# Reading an antibody interface with an EthD domain-containing protein

The starting design is an antibody Fv that sets loops from both chains against helices and an adjoining loop of its target, a bacterial EthD domain-containing protein. Every structure and binding effect described here is computed, and none has been measured.

Target sequence: MVKMTITFKRQEGMSIEAFKAYRRDVHAPLLFAIPEAKLIRRFVVSFPVDAPNWPEPSYDALVEAWFDTAEDMDALFFSENFRTKVDPDHVNFIDLSSVRRMIAEETVVVP

Starting design: VH: QVQLVQSGAEVKKPGSSVKVSCKASGGTSRFYFIHWVRQAPGQGLEWIGRIMAVFDAINYNQKFKGRATITADKSTSTAYMELSSLRSEDTAVYYCARQDLLSHLSFDYWGQGTLVTVSS VL: QIQLTQSPSSLSASVGDRVTITCSASSSVGNVYWYQQKPGKAPKAWIYYASTLYSGVPSRFSGSGSGTDYTLTISSLQPEDFATYYCQQESSLPFTFGGGTKVEIK

Computed backbone of the complex, before any changes:
Amino acid sequence: MVKMTITFKRQEGMSIEAFKAYRRDVHAPLLFAIPEAKLIRRFVVSFPVDAPNWPEPSYDALVEAWFDTAEDMDALFFSENFRTKVDPDHVNFIDLSSVRRMIAEETVVVP
Amino acid sequence: QVQLVQSGAEVKKPGSSVKVSCKASGGTSRFYFIHWVRQAPGQGLEWIGRIMAVFDAINYNQKFKGRATITADKSTSTAYMELSSLRSEDTAVYYCARQDLLSHLSFDYWGQGTLVTVSS
Amino acid sequence: QIQLTQSPSSLSASVGDRVTITCSASSSVGNVYWYQQKPGKAPKAWIYYASTLYSGVPSRFSGSGSGTDYTLTISSLQPEDFATYYCQQESSLPFTFGGGTKVEIK
Repeated sequence: MVKMTITFKRQEGMSIEAFKAYRRDVHAPLLFAIPEAKLIRRFVVSFPVDAPNWPEPSYDALVEAWFDTAEDMDALFFSENFRTKVDPDHVNFIDLSSVRRMIAEETVVVP
Repeated sequence: QVQLVQSGAEVKKPGSSVKVSCKASGGTSRFYFIHWVRQAPGQGLEWIGRIMAVFDAINYNQKFKGRATITADKSTSTAYMELSSLRSEDTAVYYCARQDLLSHLSFDYWGQGTLVTVSS
Repeated sequence: QIQLTQSPSSLSASVGDRVTITCSASSSVGNVYWYQQKPGKAPKAWIYYASTLYSGVPSRFSGSGSGTDYTLTISSLQPEDFATYYCQQESSLPFTFGGGTKVEIK
């Protein structure tokens, strides 16, 4: 089991509400329409909440995607369908210069 | 069937402003950008900016930021591009183009173009 | 911003000729899009995702490429193909077009 983690800020000219709605209503349908999306075991998107006693968040979203193997992860993200039908939409709602990734293994500390 | 109809040609003096309209009709998706692209006589295509009215998402080419204002009226399905402080090099045909986001992501539909002539 | 350089800027060709137009990006792009424009008319979407023909585009047209180097090819030029062809990138704002390639009758 491997996890892809991705953090990013929204594109210039977009409110946080528009950003969340765009991802839900435009981008998610593009991703889950390709056959390679069946390789995803779990997909979670996190958005900042108001937390006045904590520093301002350094990104507008955290994406987490789980796969059985690194091979399955690569089969999605390096697929022709992802490259042509999904990835080109990222510039429409993401500041691409802000994108940070970590391919992770989870260690469960408290079940 | 999607159609984009633009406002008519305009002749302007240097230093003035122009506002071009683009009325969309047809189509079934509300998830589209209207892009503004210009073409000076005998020249290529230059991207000015875009708007997605449903989300009020707007982007400008840095070259036009401060002079271009892109807006939309959702009730009439009409986008607008206003260019201020006009100069002779702003003489061009101004196009609107529609990009449907749940389709090919290309500029699938174009307006007929609006000639803006800036002369002293 | 990403610059797109088309080559040649113009060419003269006869009906039946094979024509190749190139589009070179200043940095890697995921795709290019191609448009056909005839004099006095708006551009038309022609090829998307670098290689997929738009509906109604004749099969004599093809597109290929990835990264920084893309081509549009006409296998056997027809009279209706005399136009200017533009490539475009949508990988980075601002969106940019190539300078165009004018295909003329020899």

Residues are numbered sequentially along each chain, without an antibody numbering scheme.

Hydrophobic side chains from the three heavy-chain binding loops, CDR-H1 to CDR-H3, cover the target's helical stretch from Ala18 to Leu30. CDR-H2 also hydrogen-bonds to the backbone of the target loop, pairing heavy-chain Ile58 with Gly13 and heavy-chain Asn59 with Glu12. Both antibody chains meet a second helical region, from target Arg83 to Asn92.

## The light chain beside the second helical region

The first step, light-chain Asn31→Gln in CDR-L1, leaves predicted binding about the same. Either amide only grazes target Arg83, Thr84 and Pro88, so the extra methylene finds nothing new. The starting design remains the current lead.

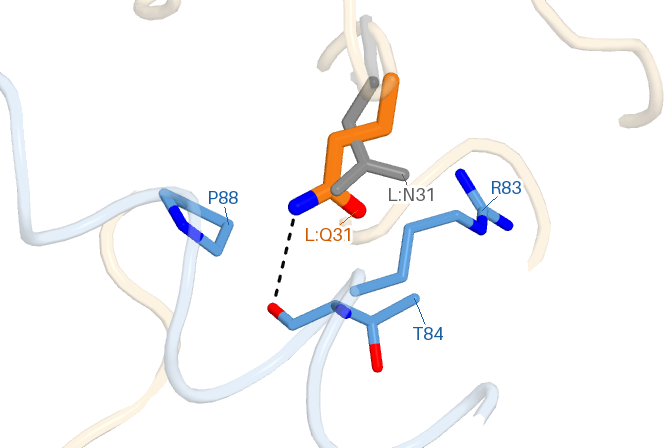
Light-chain Asn31→Gln beside target Arg83, Thr84 and Pro88, with the old side chain gray, the new one orange and target residues blue. Dashes in these pictures mark polar contacts in a single prediction; a bond that most other predictions lack is treated as absent in the text.

Light-chain Asn31→Phe is predicted to improve binding. The ring settles against target Pro88, which asparagine hardly reaches, although light-chain Tyr49 loses its contact with target Lys85. Aromatic faces pair well with proline rings, which may explain why phenylalanine helps where glutamine does not. This variant becomes the current lead.

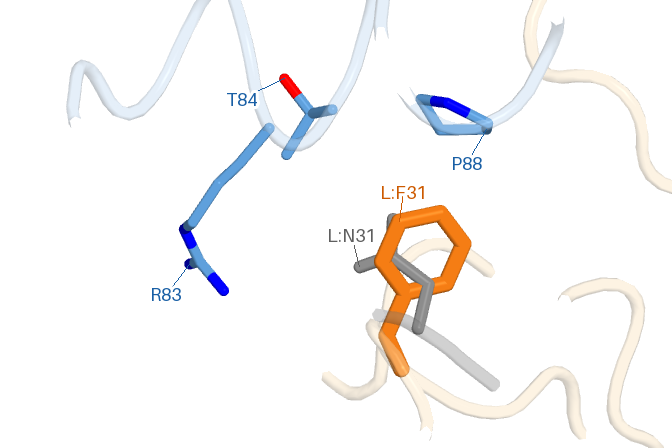
Light-chain Asn31→Phe with target Arg83, Thr84 and Pro88.

In CDR-L3, light-chain Ser91→Arg ranks level with the current lead and is not kept. Serine skims target Val91 and Leu96, whereas arginine forms a salt bridge with target Asp87. The cost of desolvating and ordering a long, charged side chain may cancel that gain.

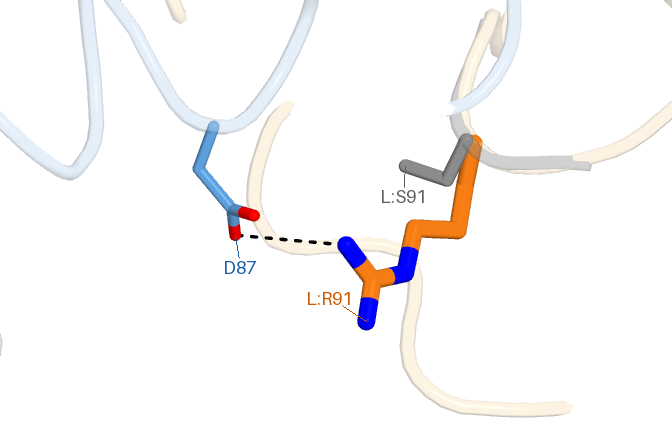
Light-chain Ser91→Arg with target Asp87.

## Hydrophobic contacts along the helices

Heavy-chain Phe55→Ile, in CDR-H2, is disfavored by the calculation. Phenylalanine spans target Ala18, Ala21, Tyr22 and Val26, while isoleucine covers only Ala21 and Tyr22. Heavy-chain Phe33 gains contact with target Tyr22, but heavy-chain Leu102 leaves target Val26 and the backbone bond to target Gly13 disappears. The broad ring seems to help seat its neighbors, and it stays.

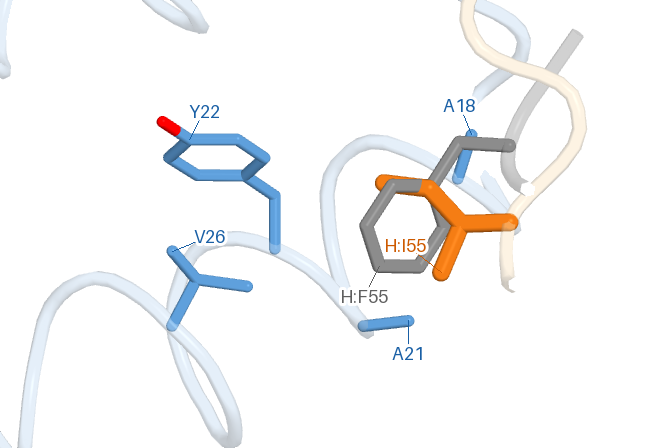
Heavy-chain Phe55→Ile with target Ala18, Ala21, Tyr22 and Val26.

With light-chain Phe95→Met in CDR-L3, the design is expected to be a much weaker binder. Phenylalanine rests on target Val91, but the methionine variant cannot be placed reliably, so its contacts are unknown. A flexible side chain may be a poor substitute for a rigid ring here. Phenylalanine is retained.

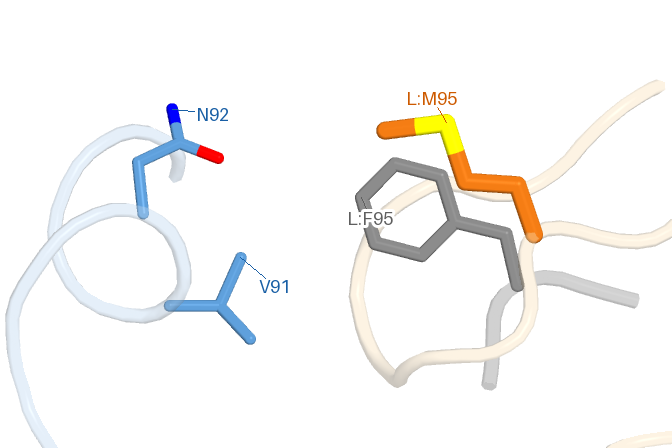
Light-chain Phe95→Met with target Val91 and Asn92.

With heavy-chain Leu102→Phe in CDR-H3, the modelled interface improves. The ring keeps leucine's contacts with target Val26 and Leu30 and adds Pro29. Fuller coverage of this nonpolar patch is the likely benefit, and the replacement joins the current lead.

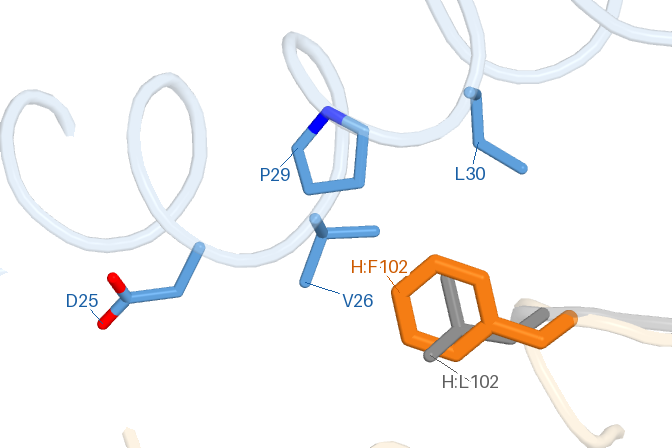
Heavy-chain Leu102→Phe with target Asp25, Val26, Pro29 and Leu30.

At the same position, heavy-chain Phe102→Arg ranks worse. Arginine gives up the packing against target Val26, Pro29 and Leu30 and merely brushes Asp25. An opposite charge nearby, with no salt bridge formed, apparently cannot repay the lost hydrophobic contact. The current lead keeps phenylalanine.

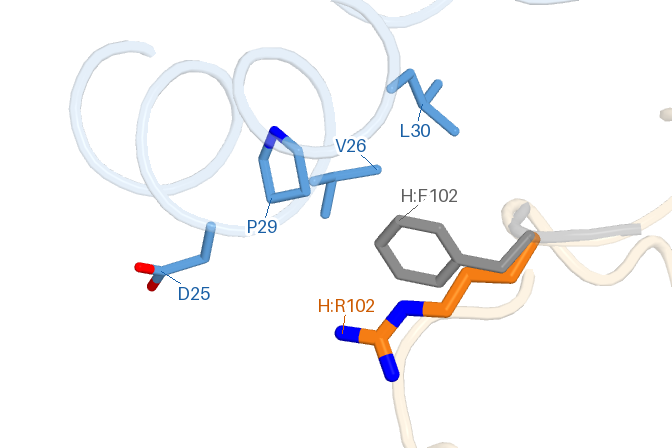
Heavy-chain Phe102→Arg with target Asp25, Val26, Pro29 and Leu30.

## Around CDR-H2 and CDR-L3

Heavy-chain Ala57→Trp, in CDR-H2, is predicted to impair binding severely and is dropped. Alanine's methyl group sits against target Met14, close to the hydrogen bonds with the target loop. The tryptophan variant has no dependable binding geometry, plausibly because an indole is too bulky for so close an approach.

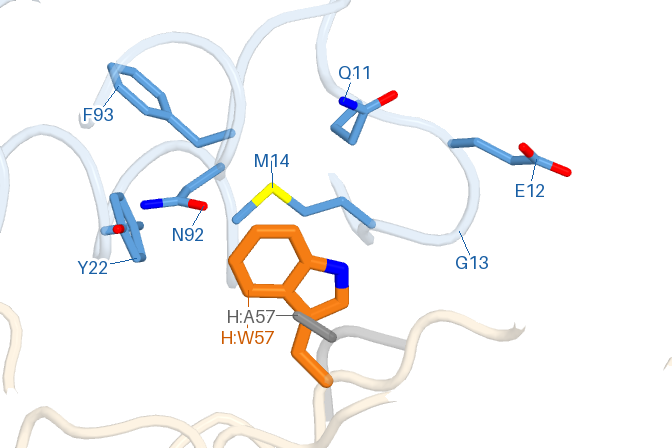
Heavy-chain Ala57→Trp with target Gln11 to Met14, Tyr22, Asn92 and Phe93.

Light-chain Glu90→Asp, in CDR-L3, ranks far worse, so glutamate stays. It makes only glancing contact with target Val91, yet shortening it by one methylene leaves the complex without a trustworthy model. The contacts do not explain this, though a role in shaping the antibody loop is possible.

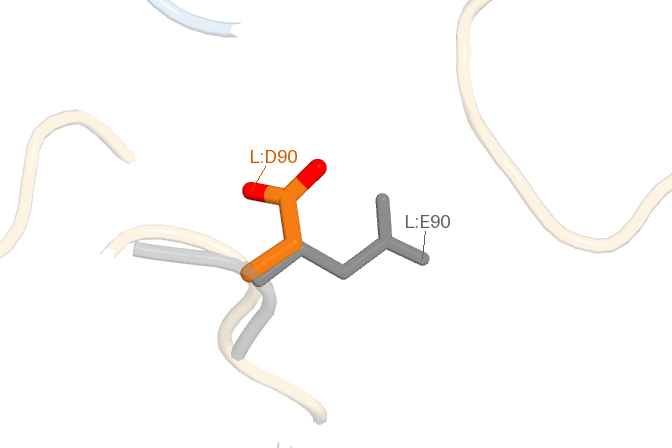
Light-chain Glu90→Asp, with no target residue close enough to be drawn.

Next door, light-chain Ser91→Glu is strongly disfavored by the calculation and is set aside. Both side chains just skim target Val91 and Leu96, so direct contacts offer no explanation. Since arginine here is tolerated and reaches target Asp87, repulsion between glutamate and that aspartate is a reasonable guess.

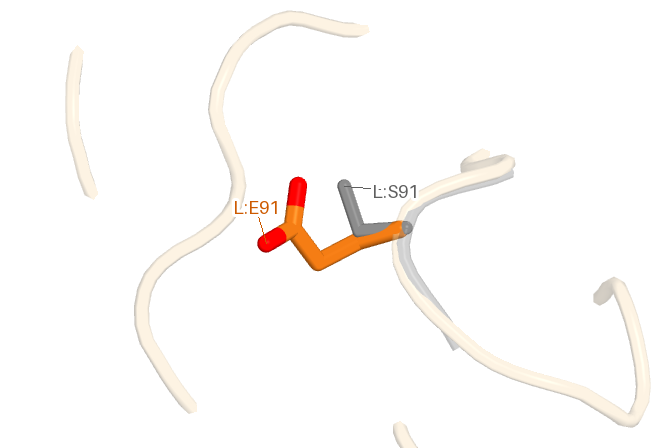
Light-chain Ser91→Glu, with no target residue near enough to show.

## The heavy chain over the first helical stretch and its loop

Heavy-chain Phe102→Tyr makes little difference to predicted binding. Tyrosine still lies against target Pro29 and Leu30, and trades packing on Val26 for a hydrogen bond to the backbone of Asp25. The exchange appears even, suggesting that either ring suits this patch. Phenylalanine remains in the current lead.

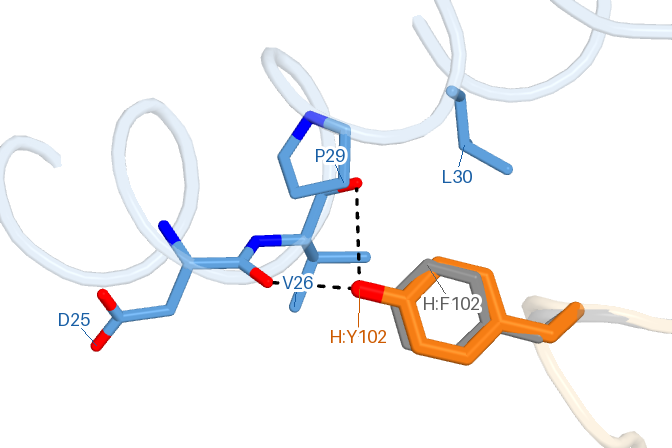
Heavy-chain Phe102→Tyr with target Asp25, Val26, Pro29 and Leu30.

With heavy-chain Ala57→Leu, the modelled interface deteriorates. Leucine keeps the contact with target Met14 and adds Tyr22, but the hydrogen bonds from heavy-chain Ile58 and Asn59 to the target loop both vanish. The larger side chain probably props the two loops apart, costing more than its added packing returns. Alanine stays.

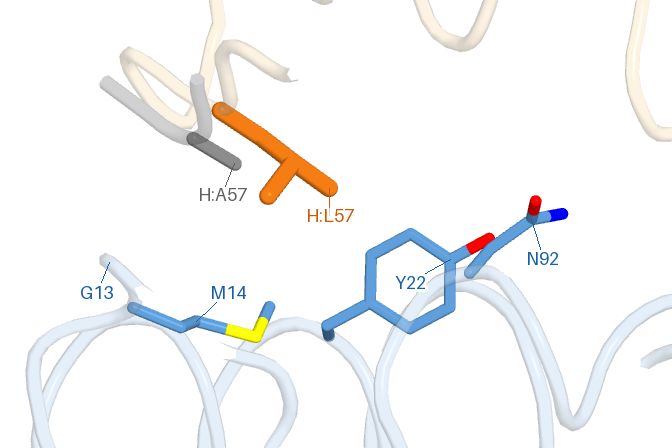
Heavy-chain Ala57→Leu with target Gly13, Met14, Tyr22 and Asn92.

The heavy-chain Phe55→Ser variant is expected to be a far weaker binder and is not carried forward. No convincing arrangement on the target emerges for it. A small polar side chain presumably cannot replace a ring that covers target Ala18, Ala21, Tyr22 and Val26.

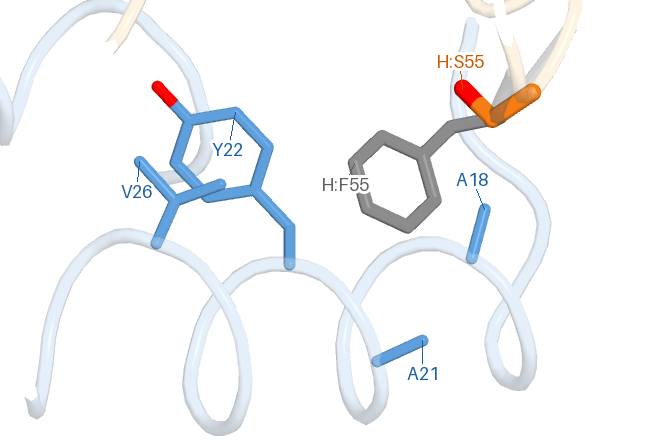
Heavy-chain Phe55→Ser, laid onto the earlier design's pose, with target Ala18, Ala21, Tyr22 and Val26.

In CDR-H1, heavy-chain Phe31→Leu is predicted to impair binding greatly. Phenylalanine lies across target Asp25 and Val26, whereas leucine holds only Val26. The ring's reach and flat face may matter, although this visible loss is modest for so large an effect. The current lead is unchanged.

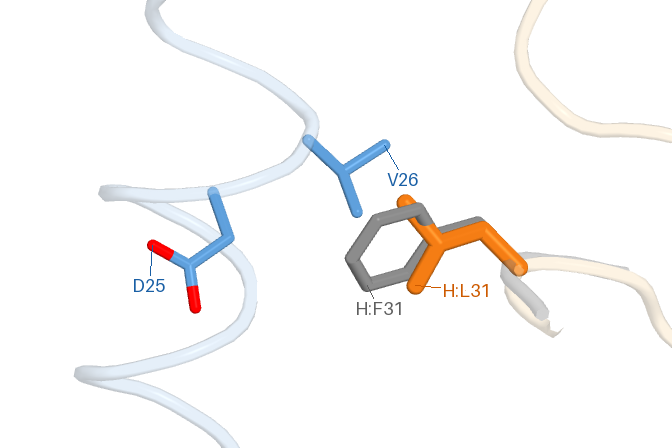
Heavy-chain Phe31→Leu with target Asp25 and Val26.

## In and behind the heavy-chain contact surface

Heavy-chain Asp108→Glu, in CDR-H3, is favored by the calculation and enters the current lead. Neither acid makes lasting contact with the target. Elsewhere in the loop, heavy-chain His104 now meets target Lys85, while heavy-chain Leu105 leaves target Pro88. The longer side chain may act indirectly by adjusting the loop, but the contacts do not show why this trade helps.

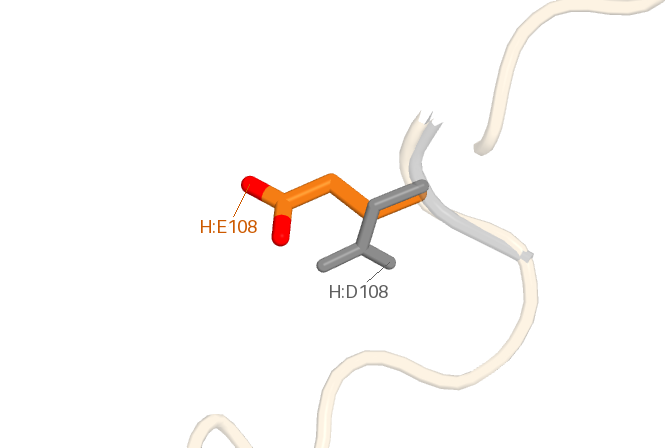
Heavy-chain Asp108→Glu, with no target residue close enough to be drawn.

The next step, heavy-chain Phe33→Met in CDR-H1, ranks about the same and is not adopted. Both side chains rest against target Asn92. This position seems content with nonpolar bulk, whether or not it is aromatic.

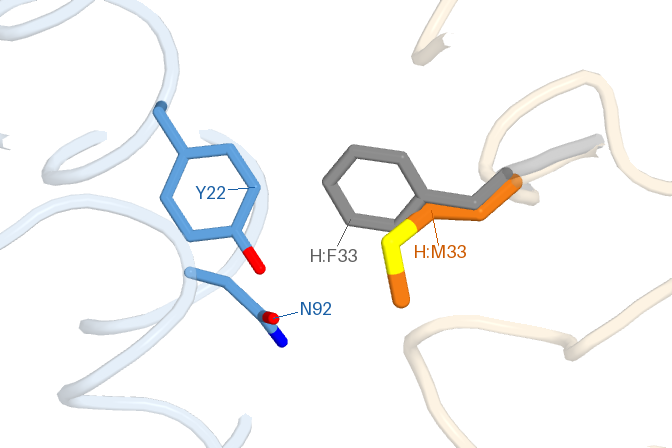
Heavy-chain Phe33→Met with target Tyr22 and Asn92.

Heavy-chain Ala57→Thr ranks far worse, and alanine is kept. Threonine still touches target Met14, and heavy-chain Leu105 and light-chain Phe31 regain target Pro88. However, the backbone bond to target Gly13 is lost, as is the contact between heavy-chain His104 and target Lys85. Even a small branched side chain may crowd the meeting of the two backbones.

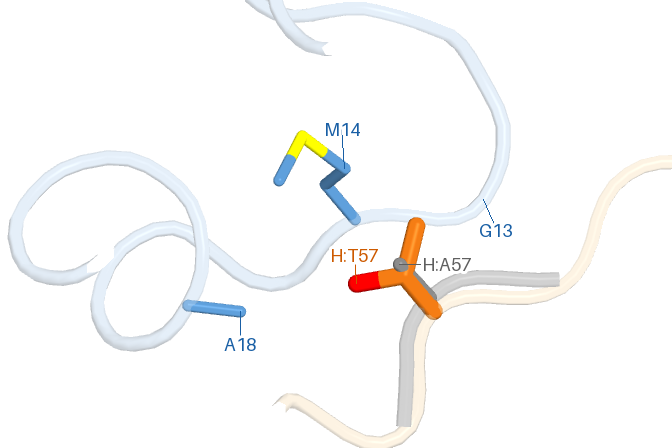
Heavy-chain Ala57→Thr with target Gly13, Met14 and Ala18.

With heavy-chain Phe55→Val, the modelled interface deteriorates sharply, and the current lead stands. Valine keeps the ring's contacts with target Ala21, Tyr22 and Val26, but its surroundings rearrange. Heavy-chain Phe33, Met52 and Arg50 gain interactions with target Tyr22, Val26 and the Asn92 backbone, respectively. Meanwhile, heavy-chain Leu101 leaves target Val26, and the hydrogen bonds to target Glu12 and Gly13 break. Perhaps the shorter side chain reaches the helix only by pulling CDR-H2 out of register.

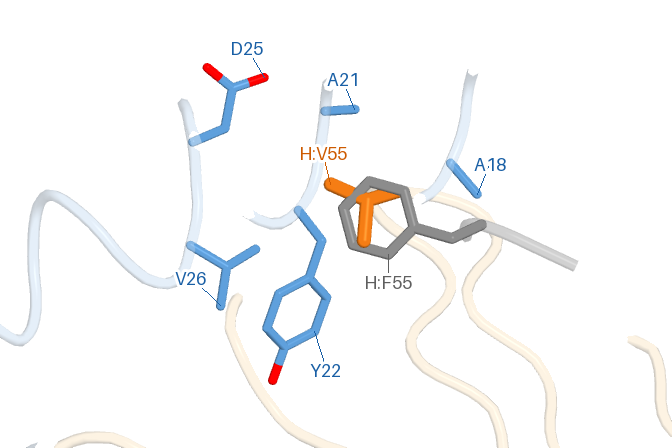
Heavy-chain Phe55→Val with target Ala18, Ala21, Tyr22, Asp25 and Val26.

## The whole interface

The best design overall carries light-chain Asn31→Phe and heavy-chain Leu102→Phe/Asp108→Glu. It is expected to be a much stronger binder than the start, and its interface is modelled with confidence. In this model, light-chain Phe31 lies against target Arg83 and Thr84.

Final design: VH: QVQLVQSGAEVKKPGSSVKVSCKASGGTSRFYFIHWVRQAPGQGLEWIGRIMAVFDAINYNQKFKGRATITADKSTSTAYMELSSLRSEDTAVYYCARQDLFSHLSFEYWGQGTLVTVSS VL: QIQLTQSPSSLSASVGDRVTITCSASSSVGFVYWYQQKPGKAPKAWIYYASTLYSGVPSRFSGSGSGTDYTLTISSLQPEDFATYYCQQESSLPFTFGGGTKVEIK

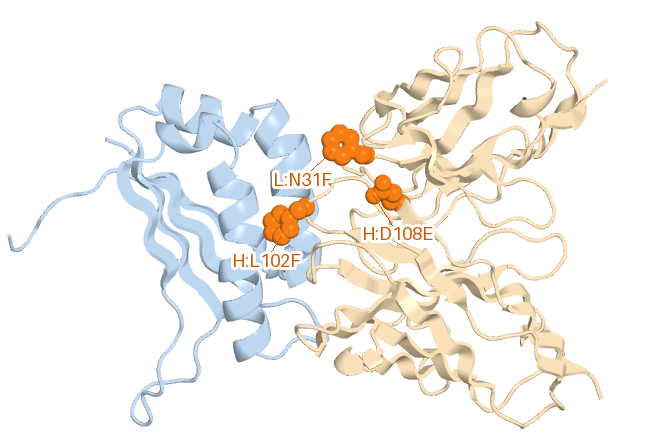
The whole final complex, with the target pale blue, the binder pale orange and side chains that differ from the start as orange spheres.

Against this target, the predictions favor aromatic rings over the helices. On the heavy chain, that means Phe31 on target Asp25 and Val26, Phe55 on target Ala21, Tyr22 and Val26, and phenylalanine or tyrosine at position 102 on target Pro29 and Leu30. On the light chain, it means Phe31 by the second helical region and Phe95 on target Val91. They also favor a small alanine at heavy-chain position 57, apparently to preserve the hydrogen bonds to the target loop, and glutamate over aspartate at heavy-chain 108 and light-chain 90.

The predictions argue against enlarging heavy-chain Ala57, exchanging those rings for smaller or more flexible side chains, and placing arginine at heavy-chain 102 or glutamate at light-chain 91. Above all, they favor keeping CDR-H2 paired with the target backbone: wherever a variant is seen to lose the bond to target Gly13, it ranks worse despite new contacts elsewhere.